# A nanobody against a SusE domain protein

The target is a SusE outer membrane protein domain-containing protein from Flavobacteriia.

Target sequence: MSKYNYTLFLLLFLIISCQEIINEENISNDTIQLLAPTNDAILATKQKISFNWEFLSGATNYQLQIATPNFAAANQIVLDTLIGGNDFAVDSLAAKSYEWRVKGFNSAFETAYTSNAFSVE

Starting nanobody, numbered sequentially along the chain: QVQLVESGGGLVQPGGSLRLSCAASGSLDNILAMGWYRQAPGEQRESVASMFSNGIITYADSVKGRFTISRDNAKNTVALQMNSLKPEDTAVYYCHALQLGLEESTHYWGQGTQVTVSS

Predicted complex (target, then binder):
């Protein structure tokens, strides 16, 4: 009798100790939809490059990163910045392979990154 | 690591005011947001106010117009001016910081400061 009561009581304590944040939308399972550059796009040197993605309801800000040649084997993180809107532009990039990625976040939650590859010739 | 130290809690009558302060120390590069959460007994923790490094400020609907968040970047502090306090504002208030990582952000919490609003 007492053994089973203590076991049930311990399980309830573990469940009760799990805290969820309210007043922020839980966007952790949402996905950022990238628009441009499209995956595997080939861009010219010496041109303005615009990065665009869809607005995500519940996100207050976005983190935009660019790596060369990609994040898995990055030689350089070319850009790592916070964006309040859903676009950003750079004046030009050197002729290389790149990967860019975005995640959304609010004060409590964040999405996974979504990535596209592109190159500049 | 980031450490957060709150101060300014206490006991106040309904309609009164309190000012909470939070000082951040440690490795403070890439702090994306600082702000305040609260938790009343038996309740879930809720966001109260947040200030992002790009200047965006958010408030819970229940505190808009009564609470004001402010930040001193030179001193790495964030404050919450709480006016027109109600018994419903009684809670432990936690300072919160969100630090940007390459892959995932890290959340830091203070120890909490008690705010009690009672007649």
């Amino acid at each position: 009798m007492s053994k089973y009561n203590y076991t049930l009581f311990l399980l309830l304590f573990l469940i009760i100790s799990c805290q969820e944040i309210i007043n922020e939308e839980n966007i952790s399972n949402d996905t950022i939809q990238l628009l441009a550059p499209t995956n595997d796009a080939i861009l010219a040197t010496k041109q303005k490059i615009s990065f665009n993605w869809e607005f995500l309801s519940g996100a207050t800000n976005y983190q935009l990163q660019i790596a060369t040649p990609n994040f898995a084997a990055a030689n350089q993180i070319v850009l790592d910045t916070l964006i309040g809107g859903n676009d950003f532009a750079v004046d030009s990039l050197a002729a290389k392979s790149y990967e860019w990625r975005v995640k959304g976040f609010n004060s409590a939650f964040e999405t996974a990154y979504t990535s596209n590859a592109f190159s500049v010739e | 690591q980031v450490q957060l130290v709150e101060s300014g809690g206490g006991l106040v009558q309904p309609g009164g005011s309190l000012r909470l302060s939070c000082a951040a120390s440690g490795s403070l590069d890439n702090i994306l947001a600082m702000g305040w959460y609260r938790q009343a007994p038996g309740e879930q923790r809720e966001s109260v106010a947040s200030m992002f490094s790009n200047g965006i400020i958010t408030y819970a609907d229940s505190v808009k117009g009564r609470f004001t968040i402010s930040r001193d970047n030179a001193k790495n502090t964030v404050a919450l001016q709480m006016n027109s306090l109600k018994p419903e504002d009684t809670a432990v208030y936690y300072c919160h910081a969100l630090q940007l990582g390459l892959e995932e952000s890290t959340h830091y919490w203070g120890q909490g400061t008690q705010v009690t609003v009672s007649s």

All structures and outcomes here are computed, and none has been measured by experiment.

## CDR3 near the target's R101

The first candidate carries L102T. In the starting binder, L102 packs against the target's I77, and its backbone hydrogen-bonds to the target's Q65, R101 and Y113. After L102T, the predicted affinity is higher, and this becomes the working design. T102 only grazes R101 and Y113, and the binder's L32 loses its packing on the target's L82. These losses do not explain the gain, though a smaller, polar side chain may suit this polar neighbourhood.

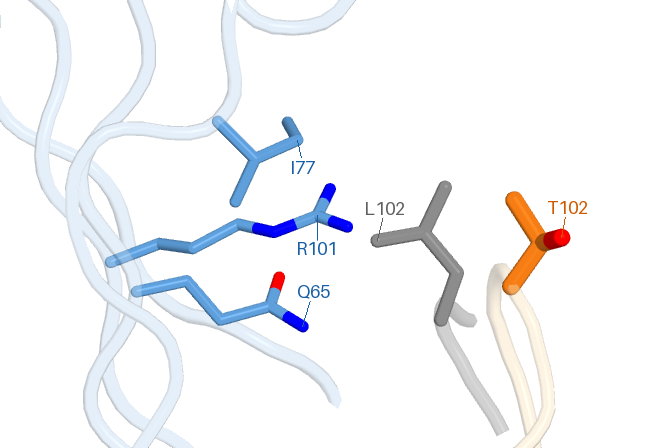
L102T, with the old side chain in gray, the new one in orange and the target's Q65, I77 and R101 in blue. In every panel, a dashed line is a polar contact in that particular model; only those that persist from model to model count as bonds in the text.

## CDR2 and CDR3 across the target's strands

F52T replaces a CDR2 ring that rests on the target's T60, N61, N106 and S107. The predicted consequence is greatly weakened binding, so the working design keeps F52. The model cannot place the variant reliably. Threonine is probably too small to cover a patch running from a strand to the neighbouring loop.

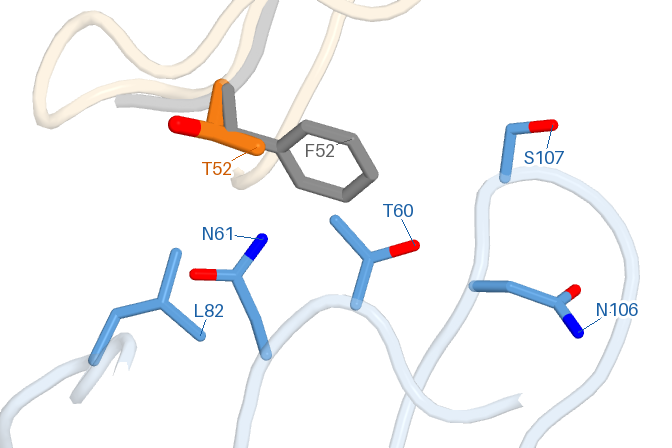
F52T, laid onto the earlier pose, beside the target's T60, N61, N106 and S107.

L98H/E103L alters CDR3, where L98 packs on the target's F105 and the backbone of E103 hydrogen-bonds to the target's K103. Given these edits, the model expects sharply diminished binding, and neither is kept. No trustworthy pose emerges. A more polar partner for F105 could be responsible, as could the loss of an acid near the target's basic R101 and K103.

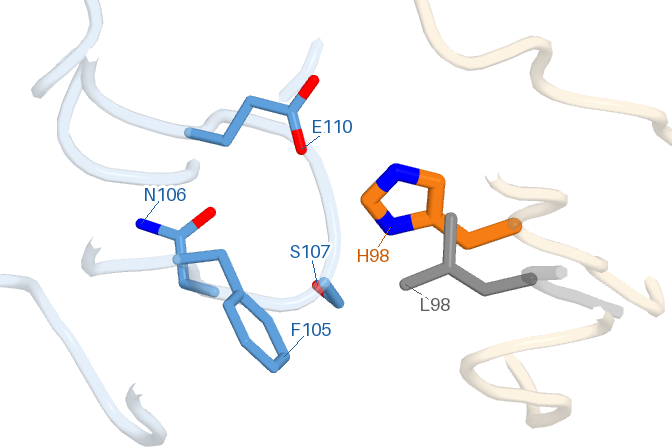
The L98H edit, with the target's F105, N106, S107 and E110.

I56H changes a CDR2 residue that only brushes the target's T60, N61 and G84. In the calculations it appears to compromise binding severely, and I56 stays. H56 packs on N61 and the binder's T58 gains contact with T60, but the binder's F52 comes away from the target's S107. The new contacts may come at the price of unsettling the rest of CDR2.

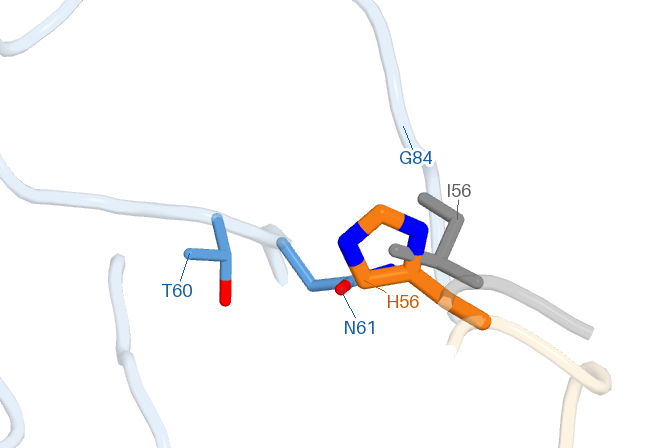
I56H among the target's T60, N61 and G84.

In L100N/S105P, the edited CDR3 residues are L100, which lies against the target's Q63, and S105, which hydrogen-bonds to the target's E110 through both backbone and side chain. Once this variant is adopted, the binder is predicted to hold the target far more loosely, so it is set aside. Its placement is uncertain. Proline has neither a hydroxyl nor a backbone NH to donate, and asparagine offers less nonpolar surface than leucine; either could matter.

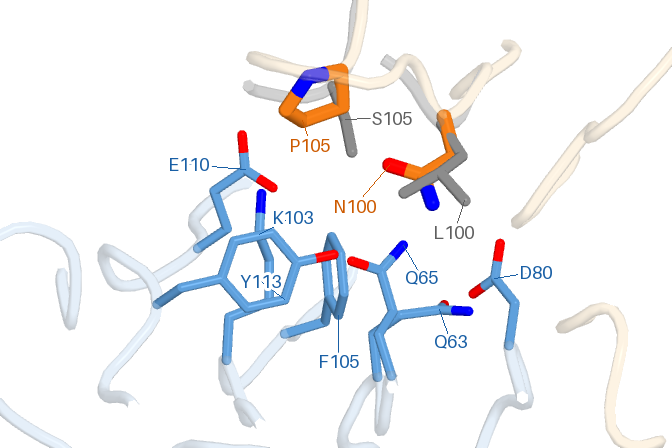
L100N/S105P, laid onto the earlier pose, near the target's Q63, K103 and E110.

F52Q returns to the ring over the target's T60, N61, N106 and S107. Once glutamine is introduced, the nanobody becomes a much weaker binder in the model, and F52 remains. No dependable pose is found. Together with the threonine result, this suggests that the patch, although polar, prefers a broad, flat ring to a hydrogen-bonding side chain.

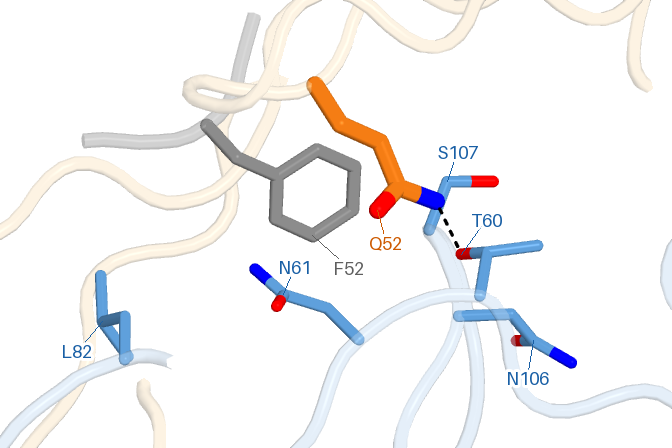
F52Q, with the target's T60, N61, N106 and S107.

I56L exchanges the isoleucine at the fringe of the target's T60, N61 and G84 for its isomer. After this edit, the computed affinity is much lower, and it is dropped. L56 packs on T60 and the binder's L32 regains the target's L82, while the binder's R45 loses the target's I21. Those shifts hardly account for so large a fall. Histidine and leucine both lack isoleucine's branch at the β-carbon, which may help hold CDR2 in shape.

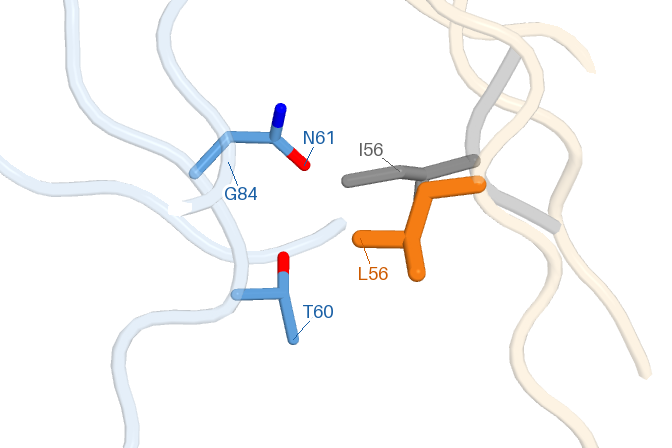
I56L beside the target's T60, N61 and G84.

N54Q lengthens a CDR2 side chain that hydrogen-bonds to the target's N61 and packs on its L82. The expected consequence is greatly weakened binding, and N54 is retained. The model settles on no clear arrangement. Since the amide survives the edit, the likely problem is reach: an extra methylene could carry it past N61.

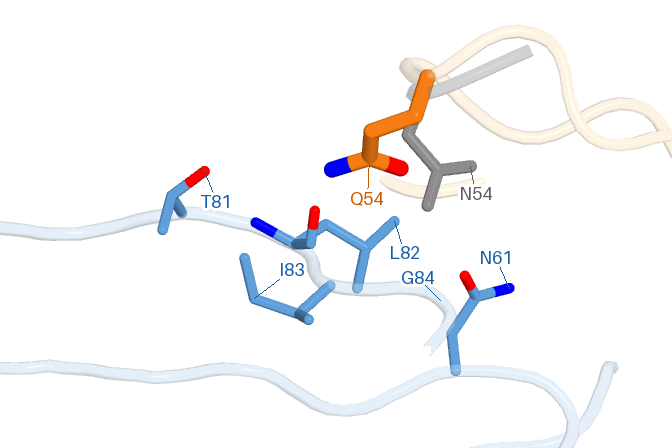
N54Q, laid onto the earlier pose, near the target's N61, L82 and G84.

L100R/S105E puts charges in place of the leucine on the target's Q63 and the serine bonded to its E110. Given this pair, the model expects heavily diminished binding, and the working design is unchanged. The complex cannot be modelled with confidence. Glutamate might be repelled by E110, and arginine might fit poorly on a face that already carries the target's R101 and K103, but the effects cannot be separated.

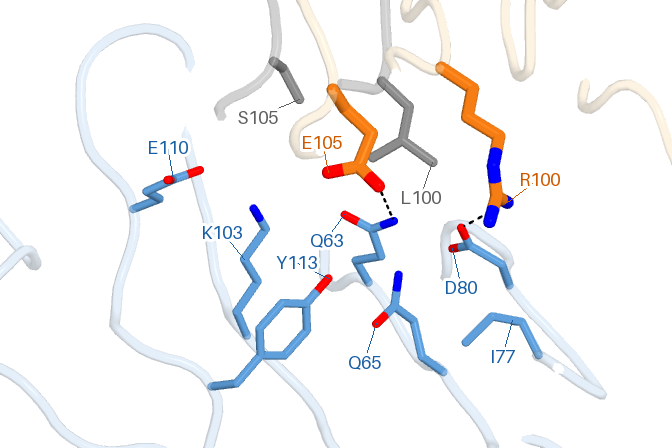
L100R/S105E, with the target's Q63, D80, K103 and E110.

N54V gives the position touching the target's N61 and L82 a short, nonpolar side chain. In the model, it appears to compromise binding badly and is not kept. The pose is unreliable. Valine could in principle pack on L82 but cannot hydrogen-bond through its side chain, so with the glutamine result it points to a need for a polar group at just the right distance from N61.

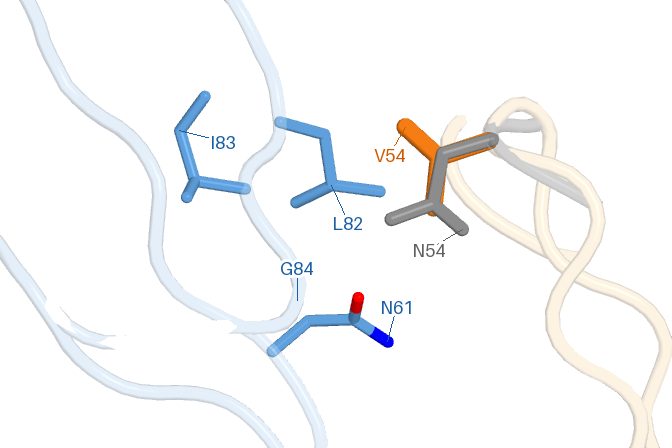
N54V, laid onto the earlier pose, by the target's N61, L82 and G84.

## Around the target's S107–E110 loop

S50A removes the hydroxyl from a CDR2 residue that makes only glancing contact with the target's S107. With this variant adopted, the binder is expected to bind far more loosely, so S50 stays. No convincing pose results, and so faint a contact does not explain the loss. The hydroxyl may support the binder's own structure.

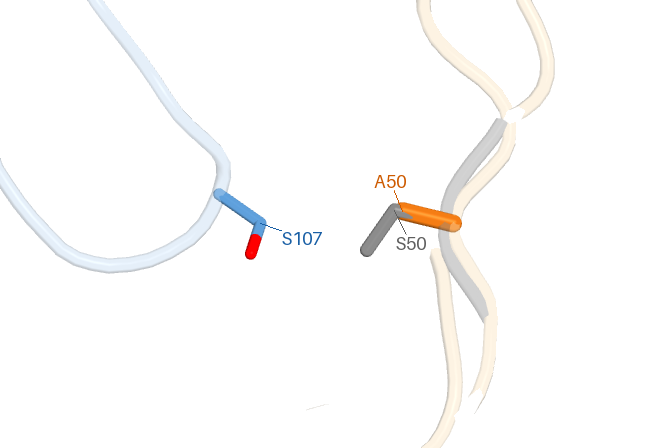
S50A, laid onto the earlier pose, next to the target's S107.

E104G/H107K edits CDR3 at E104, which skims the target's K103 and E110, and at H107, which packs on the target's A108. Once both are introduced, the nanobody becomes a much weaker binder by prediction, and both are discarded. Its position on the target is unresolved. Glycine may loosen the loop, or lysine may cover A108 less well than a ring does.

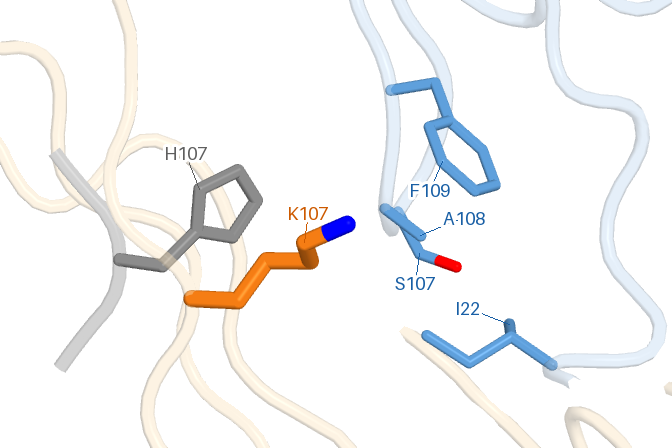
The H107K edit, with the target's S107, A108 and F109.

S105A trims the serine whose backbone and side chain both bond to the target's E110. After S105A, the predicted affinity is lower, though the fall is less steep than in the preceding candidates, and S105 is kept. A105 preserves the backbone bond but loses the side-chain one. The binder's R45 and N54 also lose their packing on the target's I21 and L82, respectively. The hydroxyl therefore seems useful, although the overall pose survives without it.

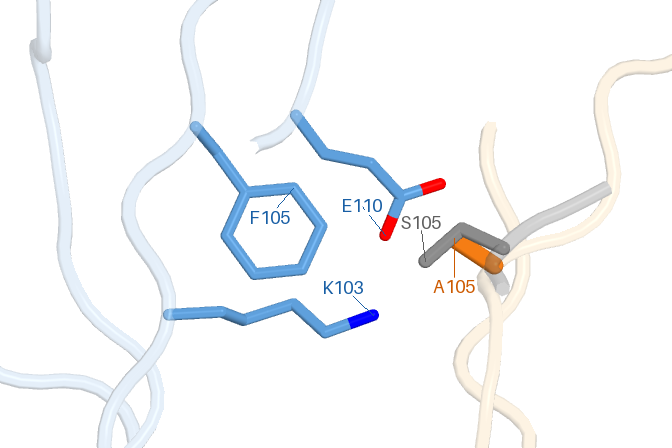
S105A beside the target's K103, F105 and E110.

## From the target's L82 and F105 to its E110

L32I/N54V pairs an edit to the CDR1 leucine on the target's F105 with one to the asparagine touching the target's N61 and L82. The computed consequence is greatly weakened binding, and neither goes forward. The model offers no secure pose. N54V alone already has this effect, so little can be learned about isoleucine at position 32, except that it does not rescue the variant.

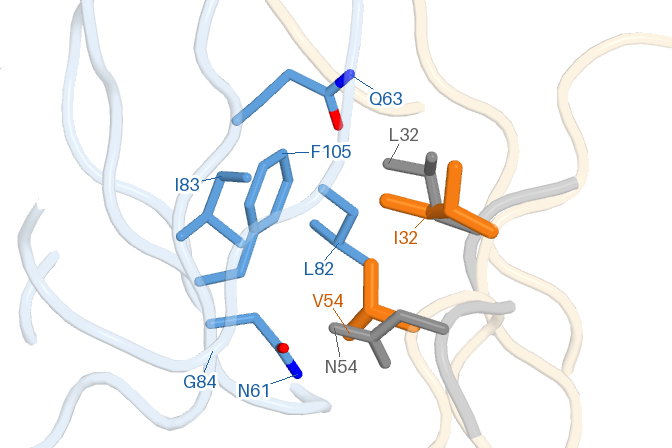
L32I/N54V, laid onto the earlier pose, with the target's N61, L82 and F105.

L100T/H107L replaces the CDR3 side chains that pack on the target's Q63 and A108. Given these edits, the model expects markedly diminished binding, and L100 and H107 remain. The docking is again doubtful. Threonine may fall short of Q63, or leucine may be a poor substitute for the histidine ring. Each edit at these positions has come with a partner, so neither can be blamed alone.

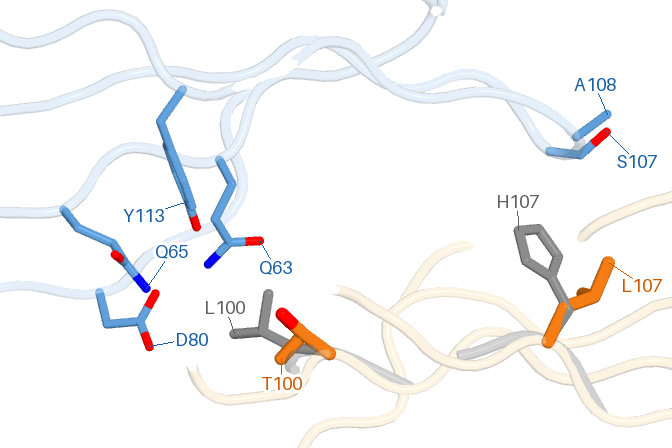
L100T/H107L, laid onto the earlier pose, near the target's Q63, S107 and A108.

S105K puts a positive charge where serine hydrogen-bonds to the target's acidic E110. In the calculations, it appears to compromise binding severely, and serine stays. No credible pose is found, despite the complementary charges. Lysine may be too long for the space, or be repelled by the target's nearby K103. With alanine costing less, the position seems to need a small residue, preferably with a hydroxyl.

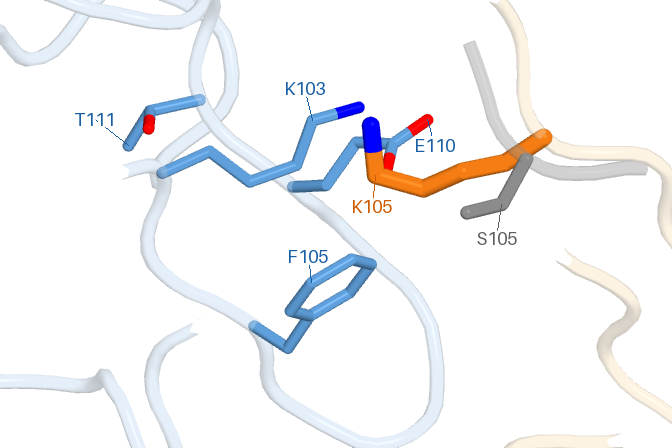
S105K, laid onto the earlier pose, among the target's K103, F105 and E110.

## Contacts near the target's R101, F105 and N61

L98M/T102S edits the leucine on the target's F105 and the threonine that grazes its R101 and Y113. Once this variant is adopted, the binder is predicted to bind more tightly, and both edits join the working design. M98 keeps the contact with F105 and extends to the target's S107, while the backbone of S102 hydrogen-bonds to R101. Flexible methionine may follow the surface more closely, and unbranched serine may let the backbone settle, but their shares of the gain are unknown.

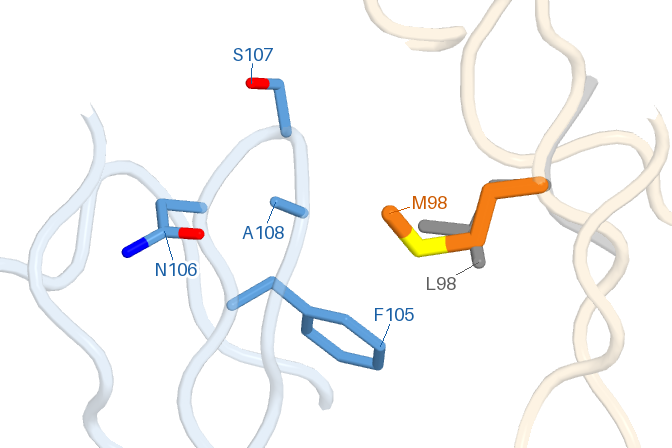
The L98M edit, with the target's F105, N106, S107 and A108.

S53V/N54E changes a CDR2 serine in light contact with the target's L82, along with the asparagine that packs there and bonds to the target's N61. Once these are introduced, the nanobody is modelled as a far weaker binder, and the pair is rejected. Its pose cannot be trusted. Glutamate has the length of glutamine and adds a charge, consistent with a strict need for asparagine, though V53 may also contribute.

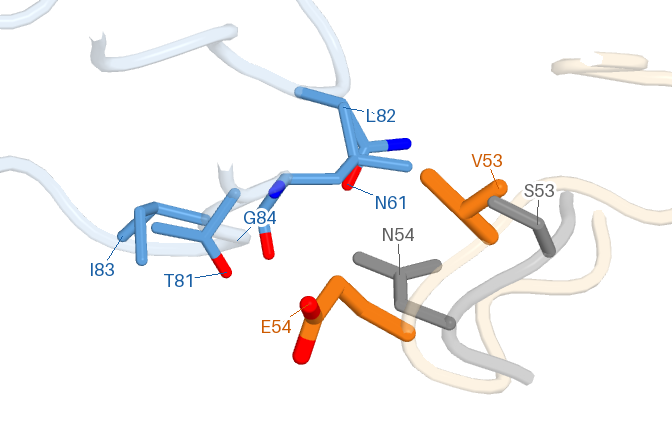
S53V/N54E, laid onto the earlier pose, beside the target's N61, L82 and G84.

F52W enlarges the ring lying on the target's T60, N61, N106 and S107. After F52W, the predicted affinity is much higher, and the edit enters the working design. W52 keeps all those contacts and also packs on the target's F105. Threonine, glutamine and tryptophan together suggest that this site rewards aromatic area, with the indole wide enough to span the polar patch and meet the target's own ring.

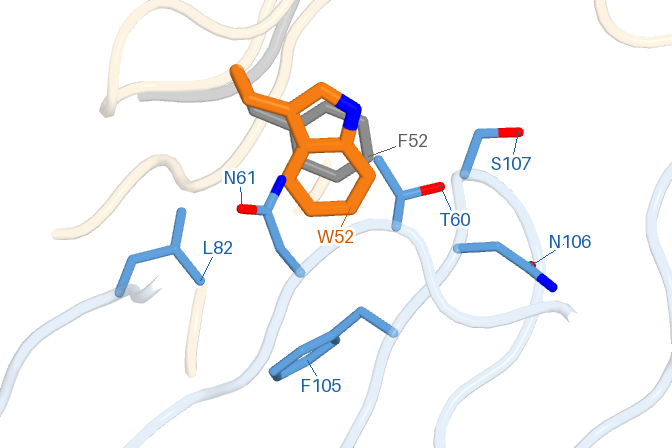
F52W against the target's T60, N61, F105, N106 and S107.

## The interface as a whole

The best design carries F52W/L98M/L102S relative to the start. It is predicted to bind far better than the starting nanobody, and its interface is modelled with confidence.

Final sequence: QVQLVESGGGLVQPGGSLRLSCAASGSLDNILAMGWYRQAPGEQRESVASMWSNGIITYADSVKGRFTISRDNAKNTVALQMNSLKPEDTAVYYCHAMQLGSEESTHYWGQGTQVTVSS

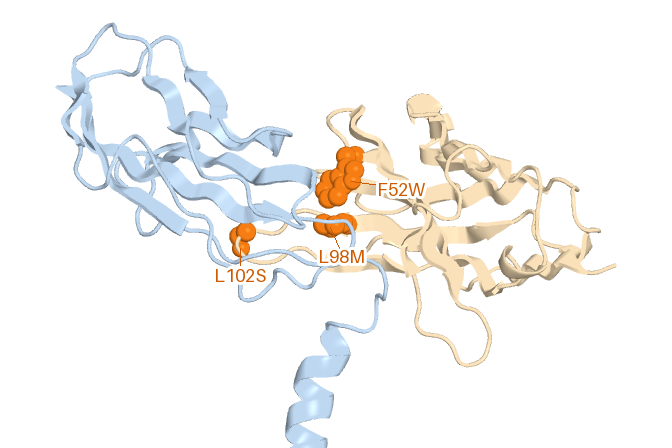
The final complex, with the target in pale blue, the binder in pale orange and the side chains that differ from the start as orange spheres.

The predictions favor a binder that surrounds the target's F105 with nonpolar side chains: a large aromatic at position 52, ideally tryptophan, alongside L32 and M98. In CDR2 they also favor asparagine at 54, bonded to the target's N61, and the lightly engaged S50 and I56.

In CDR3, they favor a small polar residue at 102 near the target's R101, and serine at 105 against its E110. The binder's E103 forms a salt bridge with R101, while L100 and H107 pack on the target's Q63 and A108; these are worth keeping, though they were edited only in pairs. The framework residues Y37 and Q44 to S47 hold the target's I21–E24 segment and S107, and were never varied.

The predictions argue against small or flexible polar residues at 52, a longer or nonpolar side chain at 54, and a long, charged one at 105. They also caution against seemingly mild swaps at 50 and 56, where sparse contact with the target does not mean freedom to change.